The target is GTP-dependent dephospho-CoA kinase from Picrophilus torridus.

Target sequence: MQLKFDHDLVLNQESINRIKEFSHSICSIDDIKKHGGRIITVGDVTTENLERAGLDIFIEVVDLKTKRGEKTYNHRENSISIENRPGTISLSLIRAIESSIKSNKKTRIEINGEEDLAVIPIIFYGDINTLVVYGVPDTGMACIFINTEIKSMVTDILRDLNGKT

Starting minibinder: SEVDAGAEAVIEMMRRALKKKGSRSIYFLLALHAQLQIMRIQRAAKKNGGKMTKRQRRLLRRLRRLMRRIKRQ

Backbone model:
Amino acid sequence: MQLKFDHDLVLNQESINRIKEFSHSICSIDDIKKHGGRIITVGDVTTENLERAGLDIFIEVVDLKTKRGEKTYNHRENSISIENRPGTISLSLIRAIESSIKSNKKTRIEINGEEDLAVIPIIFYGDINTLVVYGVPDTGMACIFINTEIKSMVTDILRDLNGKT
Amino acid sequence: SEVDAGAEAVIEMMRRALKKKGSRSIYFLLALHAQLQIMRIQRAAKKNGGKMTKRQRRLLRRLRRLMRRIKRQ
């Protein structure tokens, strides 16, 4: 049966402990330029870095806390604003990611709260060969190439979180 | 190799995140990422007749140790 969502999902220690081995690759900026497929960014600094590199970003997820009045809010036609409490994957975030991917239009998702866990629904709904780039504060960028293995892991995580209500 | 370099990058990210008390969400994503690097190393070893290099064995031990530390956050 297809996994459906109807409530906020809350990250917990048990979900972290259930992470299983998968395979994927890490990419550099140069590798990203050679990718040729869709790119989705999570984080303000990550989004800015890839924009400066001239990369075409399909969906950007930002929290606006790291931009202080220097960036316009409307440079994309499909901007969506949502709430997402730290340590959660809110239903509104899940819905925004699903609709943005299915619309096939470049979209900005503006988060009031924490945007990091958007990586999870992005992998769940994203097409194979999509590159997801997320930021690790004060450390750098991490890259995940969506494949069937990582989608399977993410599906199991989401099923577990969804079923504990 | 590219596989080895990828694992070293994730190890460094985990080390820095643990020093600065990152969020639980970032720790979760880093643990996911570390698992993926473990599988990449194991896949590379399978392609090499099941023989894992000394560097690869060291990288696996470091990844697993850091994952345990992250899970305790």

All structures and binding outcomes described here are computed predictions, and none has been measured.

## Variant 1: position 36

The first mutation is L36→I, in helix 2 of the binder. The reference, meaning the best design so far, is the starting sequence, which has no reliable placement on the target, so L36 has no contacts to describe.

The mutation is computed to be neutral, and the binder remains unplaced. Moving the branch point of one hydrophobic side chain is apparently too little to establish an interface.

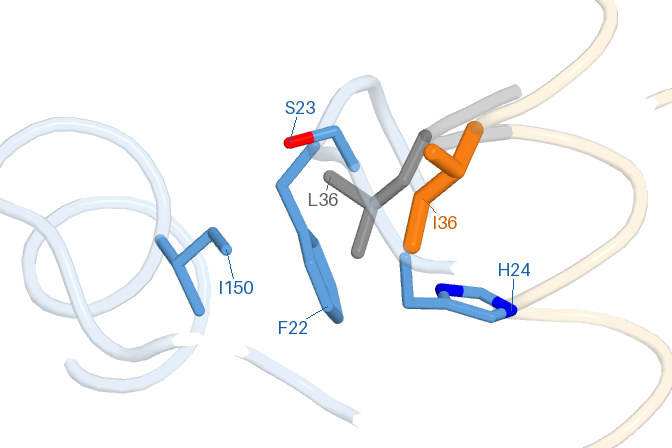
L36→I, with the old side chain in gray, the new one in orange, and target F22, S23, H24 and I150 in blue. These views use one predicted model apiece and draw its polar contacts as dashes; some don't hold up in repeat predictions, and the text doesn't count them.

## Variant 2: positions 26, 28, 29 and 37

I26→H, F28→N, L29→V and Q37→N all fall in helix 2, where the old residues have no defined partners.

The set is expected neither to help nor to hurt. No dependable binding mode appears, possibly because these mutations mostly remove nonpolar surface that could be buried against the target.

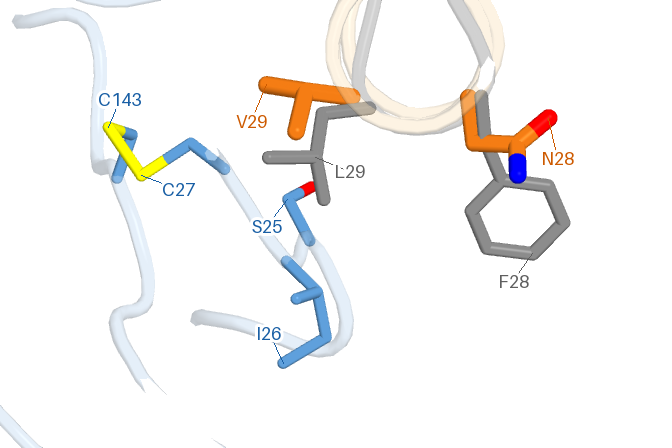
L29→V and F28→N with target S25, I26, C27 and C143, the old binder overlaid on the new pose.

## Variant 3: positions 32, 33 and 40

Helix 2 of the undocked starting design now receives L32→Y, H33→V and R40→K.

Computed binding stays just as poor. The aromatic ring, the small hydrophobic group and the exchange of positive side chains yield no trustworthy contacts to interpret.

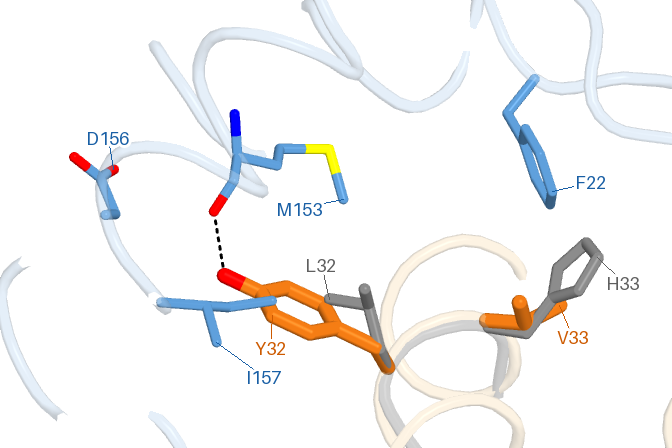
L32→Y and H33→V with target F22, M153, D156 and I157, the old binder overlaid on the new pose.

## Variant 4: three arginines

R16→Q in helix 1 joins R24→L and R40→A in helix 2. None of these arginines has an assignable target contact.

Their replacement is expected to make little difference, and the reference stays. The binder still has no settled position, which suggests that excess positive charge is not the only obstacle.

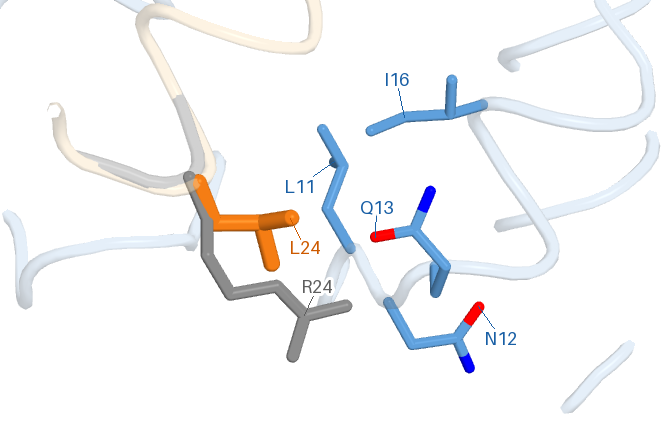
R24→L with target L11, N12, Q13 and I16.

## Variant 5: positions 32, 38 and 40

L32→Q and I38→R put polar side chains at two hydrophobic sites in helix 2, while R40→A shortens a third residue. Again, the old residues have no established partners.

This combination is also computed to be neutral. The binder's placement remains uncertain, so contacts offer no explanation, and the starting design is kept.

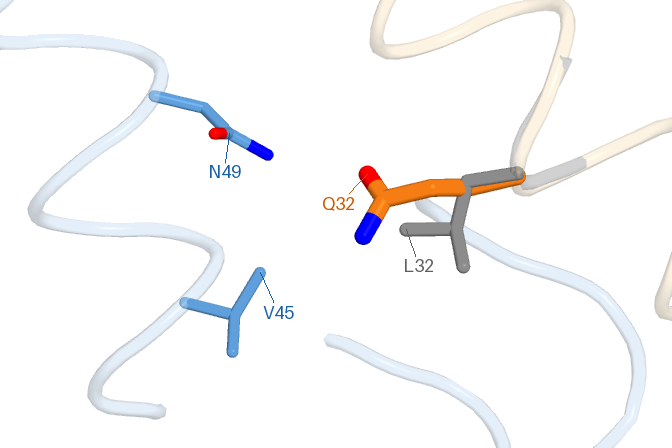
L32→Q with target V45 and N49, the old binder overlaid on the new pose.

## Variant 6: positions 6, 13 and 36

G6→A and M13→L in helix 1 accompany L36→I in helix 2, still on a reference without defined contacts.

The trio is computed to be favorable and becomes the reference.

A credible complex now appears. Binder L13 rests against target T139 and A142, and binder A6 grazes target H24 and I26. Binder I36 lies against target F22, S23, H24 and I144, with a hydrogen bond between its backbone and that of F22. Alanine favors helices more than glycine does, and leucine is less flexible than methionine, so a steadier helix 1 may contribute. L36→I was neutral alone, so the gain appears to require at least one helix 1 mutation.

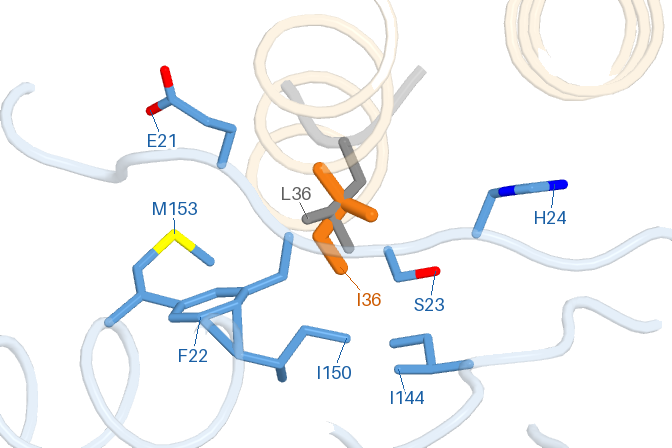
L36→I with target F22, S23, H24, I144 and neighboring residues.

## Variant 7: positions 26, 37 and 67

The mutations are I26→M and Q37→M in helix 2, and M67→K in helix 3. In the reference, binder I26 contacts target D116, V136 and P137. Binder Q37 leans on target H24 and shares a backbone hydrogen bond with target F22, while binder M67 has no lasting contact.

The expected effect is about neutral, and none is kept.

Binder M26 adds target Y134 to its partners, but M37 only brushes target H24. Elsewhere, binder M39 meets target K20, and binder K71 hydrogen-bonds to target N17. The gains and losses may roughly cancel.

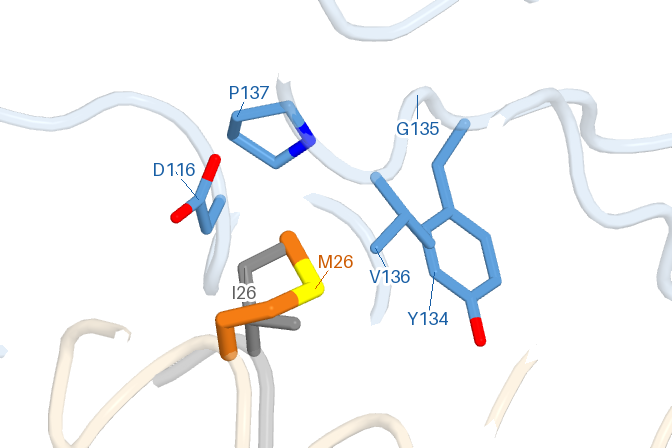
I26→M with target D116, Y134, G135, V136 and P137.

## Variant 8: positions 22, 26, 37 and 40

G22→F, in the binder loop before helix 2, is combined with I26→M, Q37→M and R40→M. G22 has no stable partner, binder I26 and Q37 have the reference contacts just described, and R40 lies against target S23 and H24.

These mutations are expected to help greatly, and all four pass into the reference.

The binder shifts. Its F22 covers target V136 and P137, and its M26 contacts target D116 and V136. Binder M37 leaves the interface, and M40 only skims target N147 and I150. Unchanged residues also find new partners: binder L32 trades target I19 for I120 and I157, and binder Q35 reaches target M153.

Better seating of helix 2 on the target's hydrophobic helices is a plausible cause. I26→M and Q37→M were part of a neutral set in variant 7, which points toward position 22, position 40 or the combination, without isolating any one.

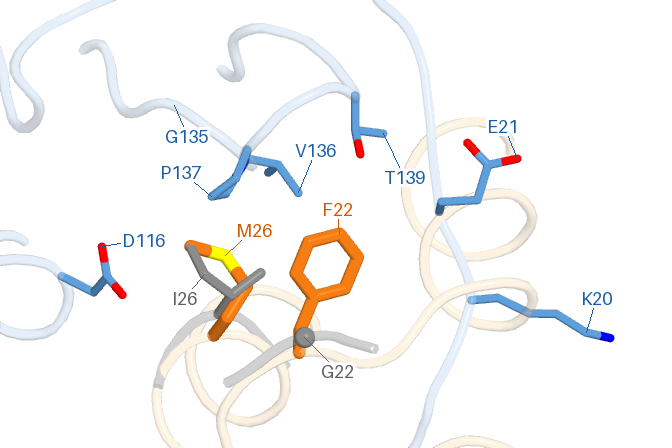
I26→M and G22→F with target D116, V136, P137 and neighboring residues.

## Variant 9: positions 22, 39 and 71

Here the binder carries F22→Q in the loop, M39→K in helix 2 and K71→R in helix 3. Beforehand, its F22 sits on target V136 and P137, its M39 on target E149, I150 and M153, and its K71 just reaches target I16 and N17.

Predicted binding is essentially unchanged, so the reference stands.

In a shifted pose, binder Q22 and R71 make only glancing contacts, and K39 moves to target E21 and F22. Binder L32 loses target I120 and M153, while binder E2, V3 and R24 gain partners. These may compensate, and phenylalanine at binder position 22 does not appear indispensable.

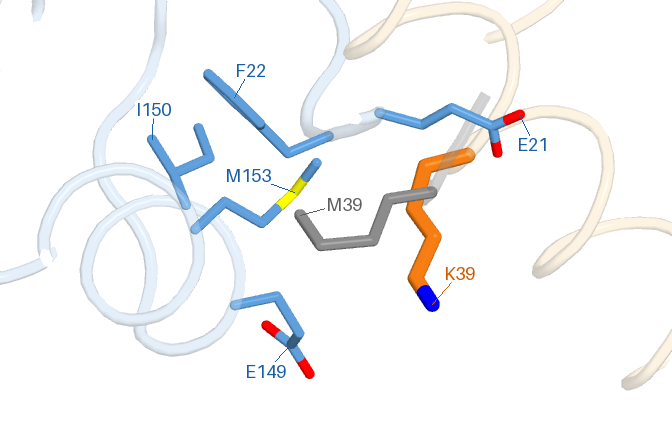
M39→K with target E21, F22, E149, I150 and M153.

## Variant 10: position 17

A17→Y enlarges a helix 1 residue that has no persistent target contact.

This single mutation is computed to be unfavorable and is dropped.

The tyrosine finds no steady partner either, but the binder moves. Its R16 loses target T139, its L32 loses target I120 and I157, and its E8 approaches the similarly charged target E21. The bulky ring probably acts indirectly, by disturbing how the helices sit.

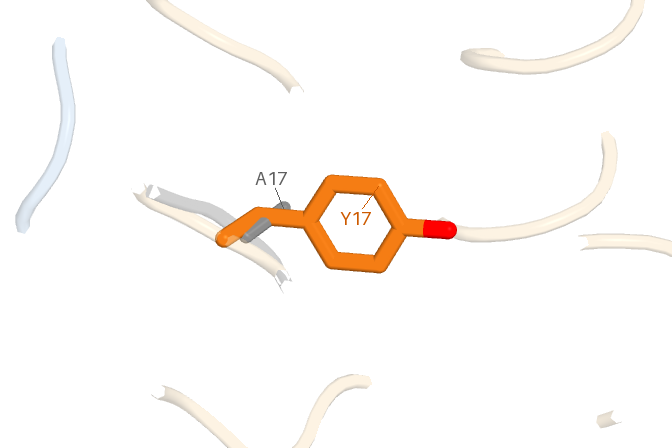
A17→Y, the old binder overlaid on the new pose, with no target residue near enough to draw.

## Variant 11: position 70

I70→S puts a small polar residue near the end of helix 3, where the isoleucine makes no consistent target contact.

The serine is expected to help, and it joins the reference.

S70 also stays off the interface, although the pose adjusts and binder L30 gains contact with target Y134. Altered packing within the binder could be responsible, but local contacts do not explain the result.

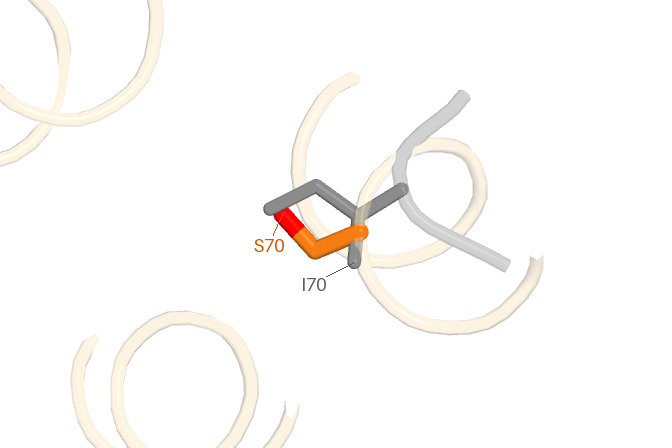
I70→S, the old binder overlaid on the new pose, with no target residue within drawing range.

## Variant 12: positions 31, 32 and 67

A31→G and L32→F in helix 2 come with M67→K in helix 3. Of the old residues, only L32 engages the target, at I120, M153 and I157.

The combination is computed to be favorable and is carried forward.

Binder F32 keeps those partners and extends to target I123 and V154. Binder F28 gains target L117 and I157, although binder M39 loses target I150. G31 and K67 have no steady partners. The phenyl ring plausibly fills the hydrophobic space between the target helices better than leucine does, but its contribution is not separated from the other two.

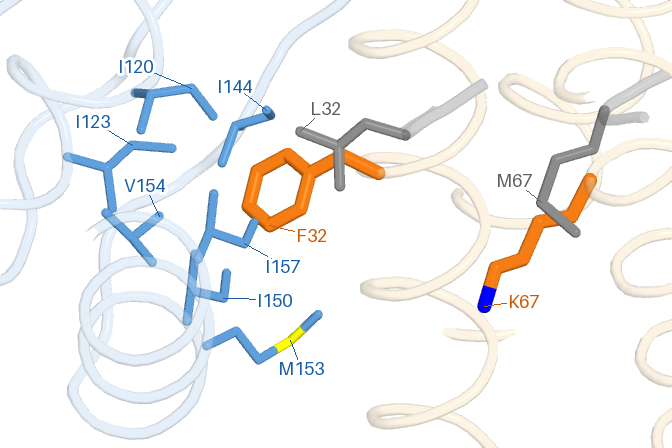
L32→F and M67→K with target I120, I123, M153, V154, I157 and neighboring residues.

## Variant 13: positions 5, 15 and 62

A5→E and R15→E in helix 1, with R62→Q in helix 3, make the binder less positive. A5 lightly touches target H24, and neither arginine has a lasting contact.

Together they are expected to hurt, and the reference is retained.

The binder repositions, bringing its E15 and E12 against target F22 and its A9 against target I26. Binder E12 also hydrogen-bonds to target H24, while E5 has no stable partner. Binder H33, however, no longer packs against target Y134. The new contacts may be a poor trade for that packing, though the change in charge could also matter.

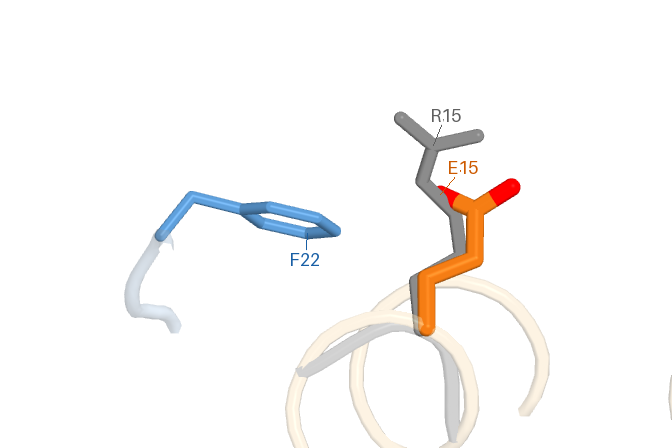
R15→E with target F22, the old binder overlaid on the new pose.

## Variant 14: positions 17, 32, 33 and 39

A17→Y in helix 1 is combined with F32→W, H33→Y and M39→Y in helix 2. In the reference, A17 grazes target V136 and T139, and F32 nestles among target I120, I123, M153, V154 and I157. Binder H33 lies against target Y134 and I144, hydrogen-bonding to Y134 and the backbone of C143. Binder M39 contacts target E149 and M153.

The result is computed to be strongly unfavorable, and the variant is discarded.

No reliable complex remains. Tryptophan may overfill its site, and tyrosine may be unable to reproduce the histidine's hydrogen bonds. A17→Y was already unfavorable alone, so the blame cannot be pinned on any one helix 2 mutation.

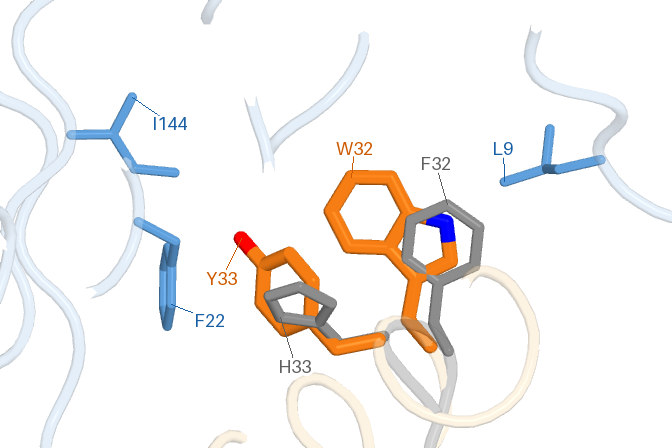
F32→W and H33→Y with target L9, F22 and I144, the old binder overlaid on the new pose.

## What the target wants

The best design is variant 12, which has a confidently modelled interface and is predicted to bind far better than the start.

Final sequence: SEVDAAAEAVIELMRRALKKKFSRSMYFLLGFHAQIMIMMIQRAAKKNGGKMTKRQRRLLRRLRRLKRRSKRQ

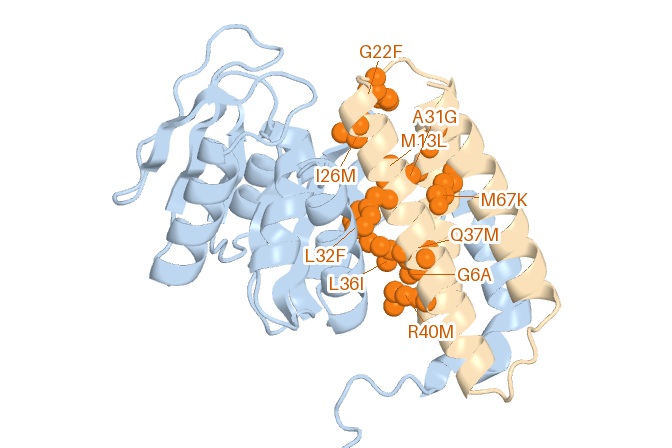
The final complex, with the target in pale blue, the binder in pale orange, and side chains that differ from the start as orange spheres.

The predictions favor a largely hydrophobic face on binder helix 2. Phenylalanines at 28 and 32 and aliphatic side chains at 29 and 36 cover the target's helical patch of L117, V119, I120, I123, I150, M153, V154 and I157, with binder Q35 and M39 adding to the packing on M153. Nonpolar binder residues L13, F22 and M26 gather around V136 on a target strand.

Polar side chains complete the modelled interface, although none is tested alone. Binder H33 hydrogen-bonds to target Y134 and C143, binder S23 and S25 to target E114, and binder K20 to target D138 and T139. Binder R43 forms a salt bridge with target E149.

Away from the interface, the predictions prefer serine to isoleucine at binder position 70. They disfavor tyrosine at 17, especially together with larger aromatics at 32, 33 and 39, and they disfavor glutamates at 5 and 15 combined with glutamine at 62.